User: Which surface of the target does this binder cover? The target is a START domain-containing protein from Halodesulfovibrio, possibly just one domain of it, and the binder is an 88-residue minibinder.

Target: MNDSFFEIQQRDLAVLIEEHGETVTLTQNKADTPINMMISSVPDAPNWVREYRQRDETNWFVARVVGSDLPTGLSAKVAVTDSIGTKFTMQDFKPIGRPHNGKFVGYMLALVTNTRLGGL

Starting binder: SEREERMMRQALFIFVYEEGDPSQPEETTRLLARAAGVPEDVARRIVDALVGAGDEDLEEAERIFAEYREALVRFARSFLRKFILGEN

Folding the sequences together gives this model.
């Protein structure tokens, strides 16, 4: 039995996140969901972020998550707490890949911290 | 190996959708050809296969991976290392 290319792409992303990511807590509407994410710092807001208030000294991150792991209906403010307790607020998200039967291989989440991370 | 094929798929998928823009296939093709060191017509076939994502596109991708294996594995290792470490 051959997997579809979509299933292969989704599995490939899942393997990458499993190997290099972490389990975080995604909080939406006061409901917590454990989810695997790969969170990386980025120098500036991603160009696909549309609705954000510009602030000096904002620390931006992009998180990647497998599409099947993300709760449906990301329509409210989303918070992420990483494995060491760092709290992020999601500013926007973007699908990875093209839709297949209403699903995407993955998502990118644009995150900001409420506090400054270490000076690296 | 199966790990190498996975790495090629991972790197190419992420490159097309994150470094490139699938809505701009000509620019994405030029970027990929330069980054991977493959001819532009080969890069376009890769971009089209990843965007199409059907059974025939998987077969096309596998054929390209076999033909351009050395270049694509080298690209995949370099790209994924930078991607994982957060370097640009």
């Amino acid at each position: 039995m051959n997997d579809s290319f979509f299933e292969i792409q989704q599995r490939d992303l899942a393997v990458l996140i499993e190997e290099h990511g972490e389990t975080v807590t995604l909080t939406q509407n006061k409901a917590d969901t454990p989810i695997n994410m790969m969170i990386s710092s980025v120098p500036d807001a991603p160009n696909w972020v549309r609705e954000y208030r510009q602030r000096d000294e904002t620390n931006w991150f992009v998180a990647r998550v497998v599409g099947s792991d993300l709760p449906t209906g990301l329509s409210a403010k989303v918070a992420v707490t990483d494995s060491i307790g760092t709290k992020f607020t999601m500013q926007d998200f973007k699908p990875i890949g093209r839709p297949h039967n209403g699903k995407f291989v993955g998502y990118m989440l644009a995150l900001v911290t409420n506090t400054r991370l270490g000076g690296l | 190996s199966e790990r190498e094929e996975r790495m090629m798929r991972q790197a190419l998928f992420i490159f097309v959708y994150e470094e490139g823009d699938p809505s701009q296939p000509e620019e994405t093709t030029r970027l990929l050809a330069r980054a991977a060191g493959v001819p532009e017509d080969v890069a376009r076939r890769i971009v089209d296969a990843l965007v199409g994502a059907g059974d025939e596109d998987l077969e096309e991708a596998e054929r390209i991976f076999a033909e351009y294996r050395e270049a694509l594995v080298r690209f995949a290792r370099s790209f994924l290392r930078k991607f994982i470490l957060g370097e640009n």

Advisor: It covers a helical stretch near the target's N-terminus, including Phe5, Gln9, Asp12 and Leu16, and neighbouring strands and a loop bearing Arg64, Ile96 and Arg98. All structures and outcomes here are computed predictions, and none has been checked by experiment. Each mutant is built on, and compared with, the best design so far, called the reference.

User: What does R6V do in the binder's first helix?

Advisor: It ranks far worse, so the start remains the reference. Arg6 rests against target Val15, and valine touches both Val15 and Asp12. However, the binder shifts, its Gln10 loses a hydrogen bond to the target's Asp12 backbone, and its Arg9 comes near the like charge of target Arg11. These indirect changes may explain the drop.

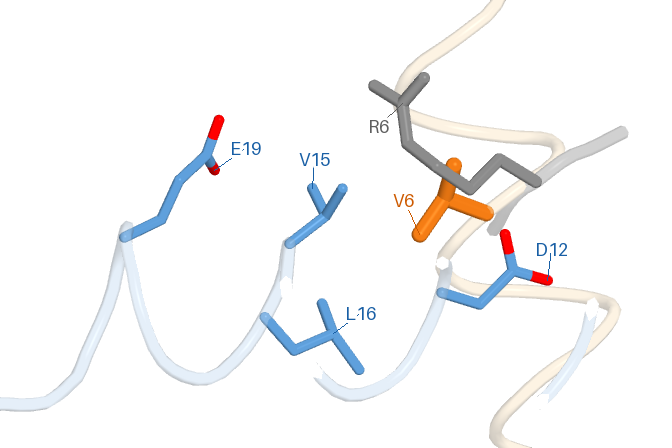
R6V, with the old side chain gray, the new one orange, and target Asp12, Val15, Leu16 and Glu19 blue. Here and below, any dashes link polar atoms that lie close in one sampled model; a bond that most other predictions lack is treated as absent in the text.

User: And R6V+D57M, which also changes the fourth helix?

Advisor: This also scores far below the reference. Binder Gln10 again loses its hydrogen bond, and Met57 makes no lasting contact where Asp57 meets target Phe5. Since R6V is very costly alone, the methionine's share is unclear.

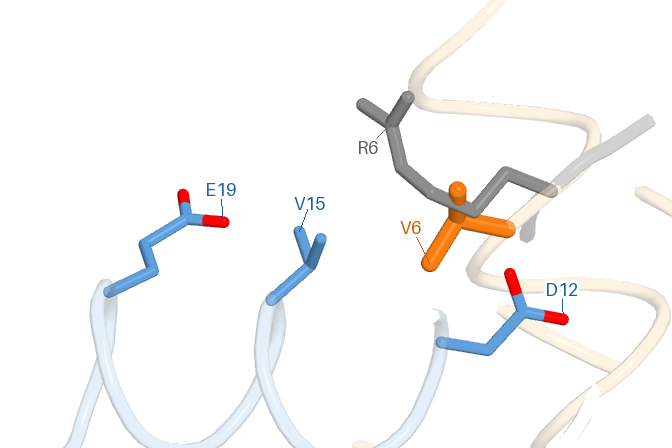
R6V beside target Asp12, Val15 and Glu19.

User: What about A61L in the fourth helix?

Advisor: Predicted affinity increases, and this mutant becomes the reference. Both alanine and leucine contact target Phe5, but the larger hydrophobic side chain probably covers the ring better. The gain comes even though binder Leu50 eases away from Phe5 and binder Leu58 from target Ile8.

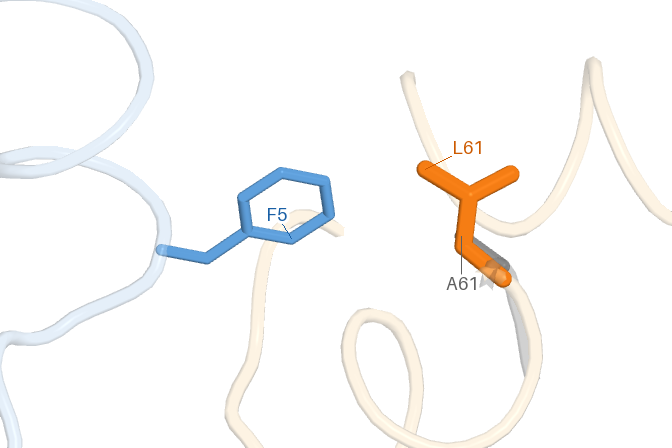
A61L beside target Phe5.

User: How does R9S+A49G fare?

Advisor: It ranks far worse, and the binder cannot be placed reliably. In the reference, Arg9 lies against target Ile8 and forms a salt bridge with Asp12, while binder Ala49 only grazes Phe5. Serine cannot supply that charge, and glycine may loosen the third helix, so either could contribute.

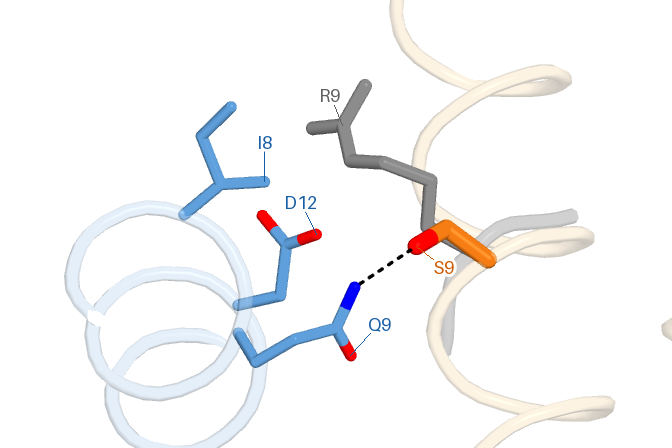
R9S with target Ile8, Gln9 and Asp12.

User: What happens when D57R reverses a charge on the fourth helix?

Advisor: The mutant is predicted to bind more weakly. Arginine contacts target Phe5, as aspartate does. Elsewhere, binder Leu58 regains target Ile8 and binder Val51 loses target Arg98, an exchange that does not clearly explain the decline.

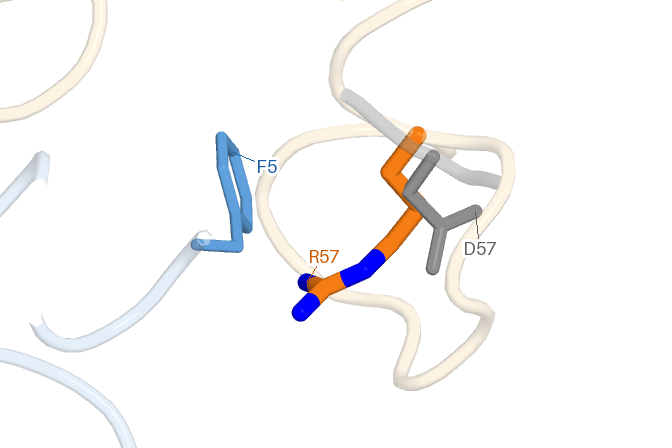
D57R next to target Phe5.

User: And E18Y in the first helix?

Advisor: Predicted affinity decreases sharply. Glu18 forms a salt bridge with target Arg64 and touches Met108. Tyrosine reaches both and even hydrogen-bonds to the arginine, but it is neutral, which suggests that the negative charge matters at this spot.

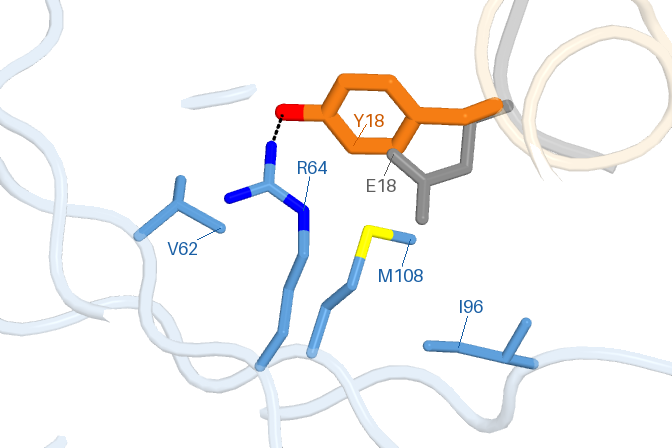
E18Y among target Val62, Arg64, Ile96 and Met108.

User: What does G54L do in the loop after the third helix?

Advisor: The ranking is essentially unchanged, and the reference keeps glycine. Either residue merely brushes target Phe5, so the added hydrophobic bulk seems to find little to cover.

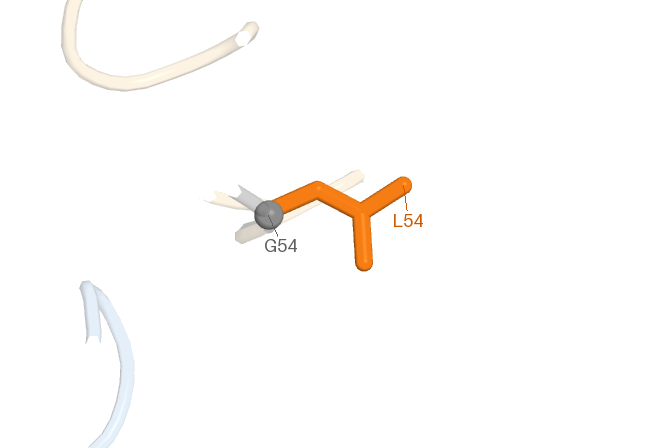
G54L, with no target residue near enough to draw.

User: How about Q10Y+F13Q, both in the first helix?

Advisor: The pair is expected to hurt. Tyr10 lies against target Leu13 and Leu16 but lacks glutamine's hydrogen bond to the Asp12 backbone. Binder Gln13 hydrogen-bonds to target Gln9, giving up phenylalanine's contacts with Ile96, Gly97 and Val105. The binder also shifts, and the cost cannot be assigned to one mutation.

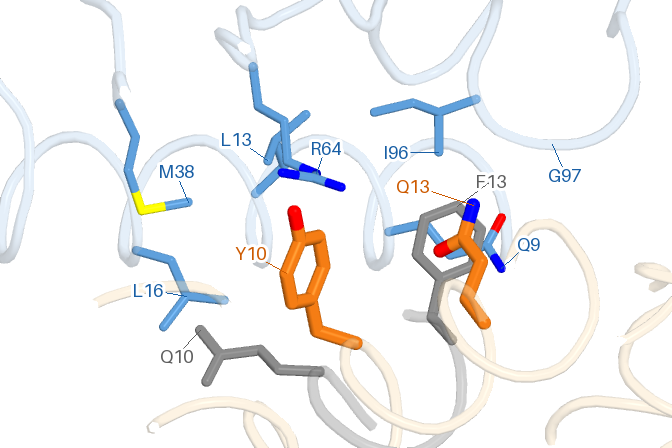
Q10Y+F13Q with target residues including Gln9, Leu13, Leu16 and Ile96.

User: What comes of L50I+F83W, in the third and fourth helices?

Advisor: It scores above the reference, and both mutations are carried forward. Leu50 only skims target Phe5 and Gln9, whereas Ile50 makes a backbone hydrogen bond to Gln9. Trp83 offers a larger ring to the same target residues as Phe83: Leu16, Met38 and Arg64. Target Arg98 trades its contacts with binder Tyr17 and Val51 for a hydrogen bond to the Gly52 backbone, and Tyr17 gains target Ile96. Better seating of the third helix, the larger ring, or both could be responsible.

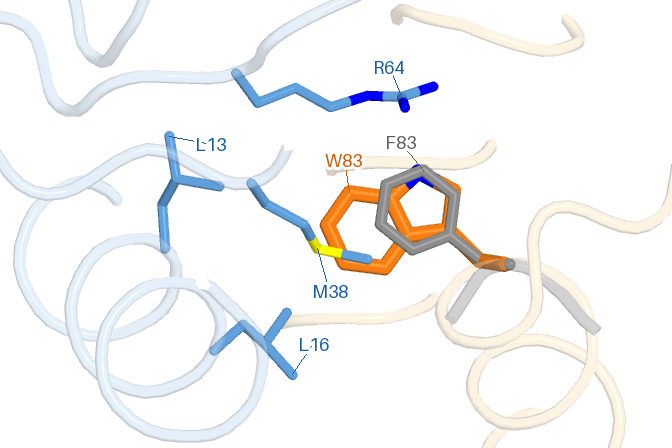
F83W with target Leu13, Leu16, Met38 and Arg64.

User: What does R9F do?

Advisor: It ranks far below the new reference, with no dependable placement of the binder. Phenylalanine is bulky but cannot replace arginine's salt bridge to target Asp12. As a lone mutation, it shows that the predictions depend on binder Arg9 itself.

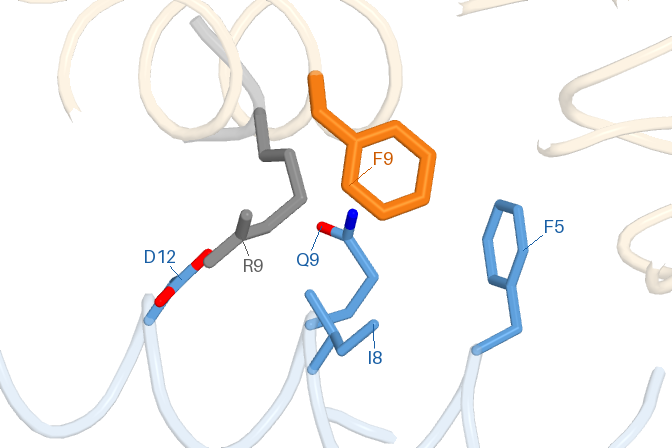
R9F near target Phe5, Ile8, Gln9 and Asp12.

User: And A53F in the loop?

Advisor: This mutant is predicted to bind much more weakly. Alanine sits at the edge of contact, while phenylalanine presses against target Phe5, Phe6, Gln9 and Val105. Meanwhile, binder Ile50 loses its hydrogen bond to Gln9, and binder Tyr17 leaves target Ile96. The ring may be wedging into a space too small for it.

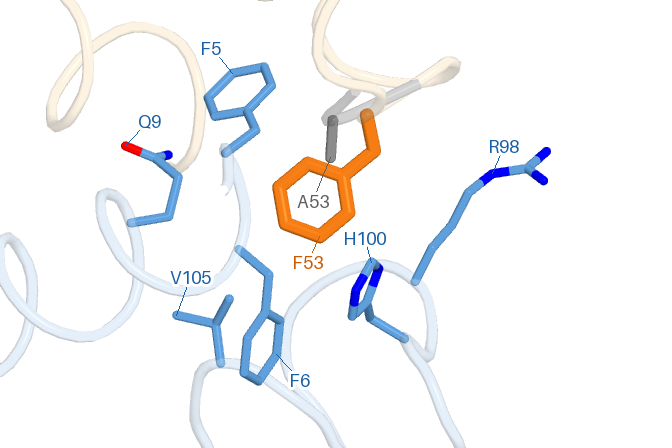
A53F among target Phe5, Phe6, Gln9, Arg98, His100 and Val105.

User: How does I50L+A53L compare?

Advisor: It ranks worse. Leu53 settles against target Phe5, but the backbone hydrogen bonds from binder positions 50 and 52 to target Gln9 and Arg98 both disappear. Restoring Leu50 or enlarging residue 53 could each disturb this region.

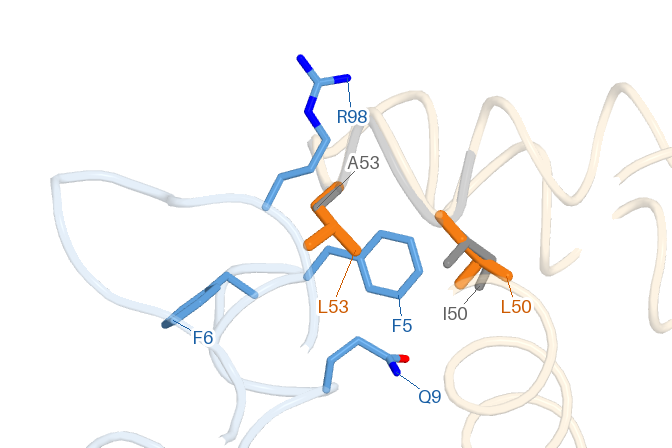
I50L+A53L with target Phe5, Phe6, Gln9 and Arg98.

User: What about R9L+N88T?

Advisor: Predicted affinity decreases steeply. Leu9 touches target Phe5 in place of Ile8 and Asp12. Binder Arg6 takes over the salt bridge to Asp12 but sits near the positive target Arg11, and binder Ile50 and Gly52 lose their hydrogen bonds. The binder's terminal residue 88 has no stable contact in either form, so R9L is the likelier cause.

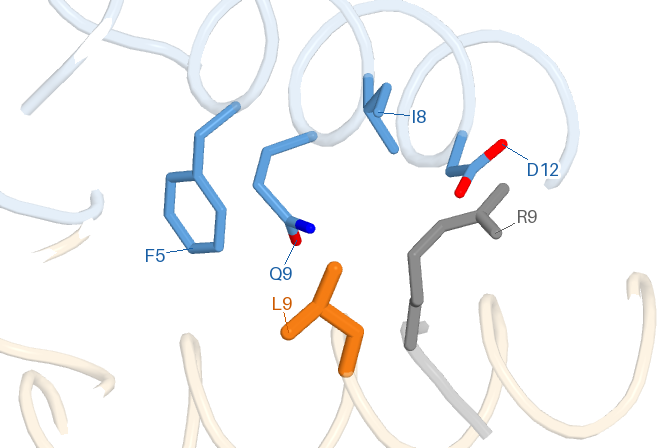
R9L beside target Phe5, Ile8, Gln9 and Asp12.

User: And R9K+N88Y?

Advisor: It scores far below the reference and gives no trustworthy bound arrangement. Lysine keeps the positive charge, so target Asp12 may need arginine's reach and forked hydrogen-bonding group too. Binder Asn88 has no lasting contact to lose, though an effect of tyrosine there cannot be excluded.

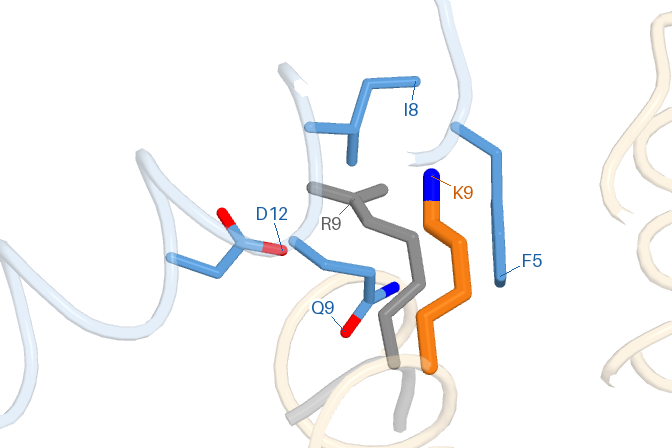
R9K with target Phe5, Ile8, Gln9 and Asp12.

User: What is the effect of Q10Y+G52Y?

Advisor: Together they are expected to hurt badly. Tyr10 contacts target Asp12, Leu13 and Leu16, again without glutamine's hydrogen bond. Tyr52 just grazes target His100 and loses glycine's backbone bond to Arg98, while binder Ile50 loses its bond to target Gln9. The aromatic surface apparently fails to repay these polar losses, though neither mutation is isolated.

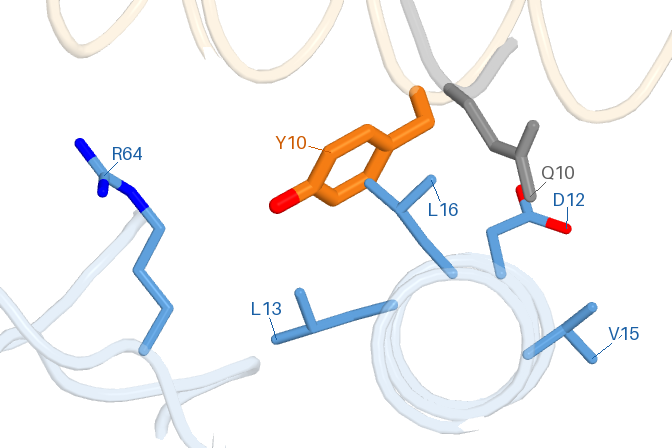
Q10Y near target Asp12, Leu13, Val15, Leu16 and Arg64.

User: How does G54S do?

Advisor: It scores about level with the reference and is not kept. Serine, like glycine, hardly reaches target Phe5. A new backbone hydrogen bond from binder Val51 to target Arg98 brings no evident benefit.

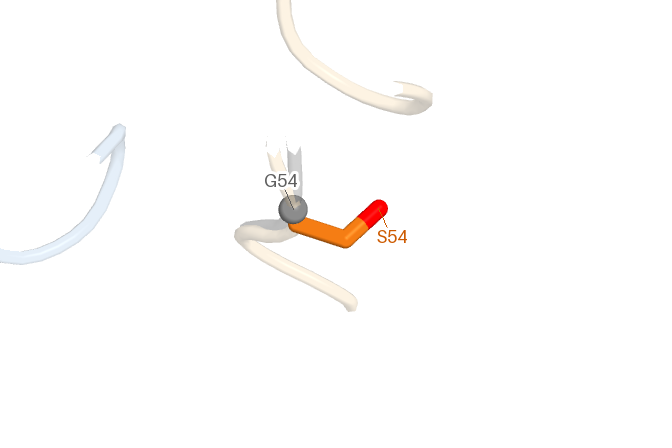
G54S, with no target residue within drawing distance.

User: What about F13L in the first helix?

Advisor: It is predicted to bind more tightly and becomes the reference. Leucine keeps phenylalanine's contacts with target Gln9 and Ile96 and drops those with Gly97 and Val105. The contacts alone do not explain the gain, but a smaller side chain that is still hydrophobic may fit more comfortably.

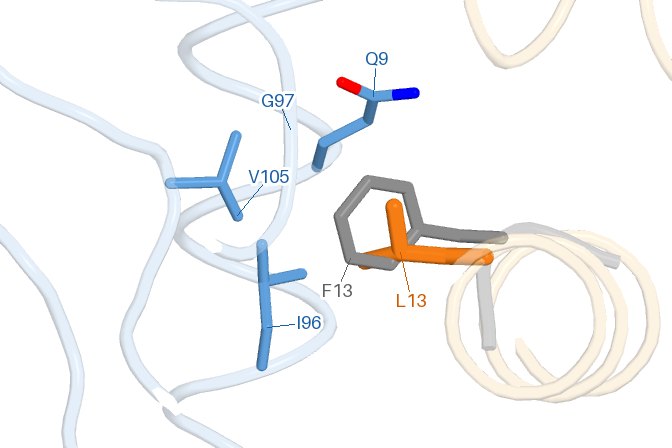
F13L with target Gln9, Ile96, Gly97 and Val105.

User: Which design ranks best overall?

Advisor: The one carrying F13L+L50I+A61L+F83W, which ranks far better than the start and has a confidently predicted interface.

Its sequence is: SEREERMMRQALLIFVYEEGDPSQPEETTRLLARAAGVPEDVARRIVDAIVGAGDEDLEELERIFAEYREALVRFARSFLRKWILGEN

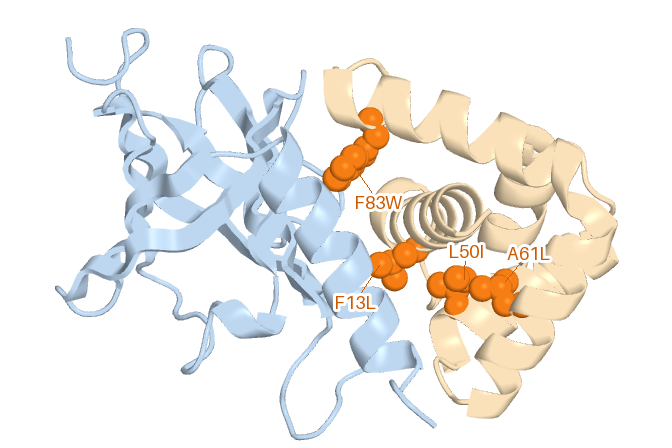
The final complex, with the target pale blue, the binder pale orange, and side chains that differ from the start as orange spheres.

User: So what does this target want from a binder?

Advisor: The predictions favor polar anchors on the binder's first helix: Arg9 paired with target Asp12, Glu18 paired with target Arg64, and probably Gln10 bonded to the Asp12 backbone. Around them, they favor leucine at binder position 13 against target Ile96, and at 61 against target Phe5. Binder Ile50 and Trp83 are favored as a pair, with the large ring on target Leu16, Met38 and Arg64, and the backbone at binder positions 50 and 52 bonded to target Gln9 and Arg98.

They disfavor replacing the anchors, as well as valine for binder Arg6, arginine for Asp57 and bulk at Ala53, while position 54 tolerates leucine or serine. Extra contact tends to rank poorly here when it costs an existing salt bridge or backbone hydrogen bond.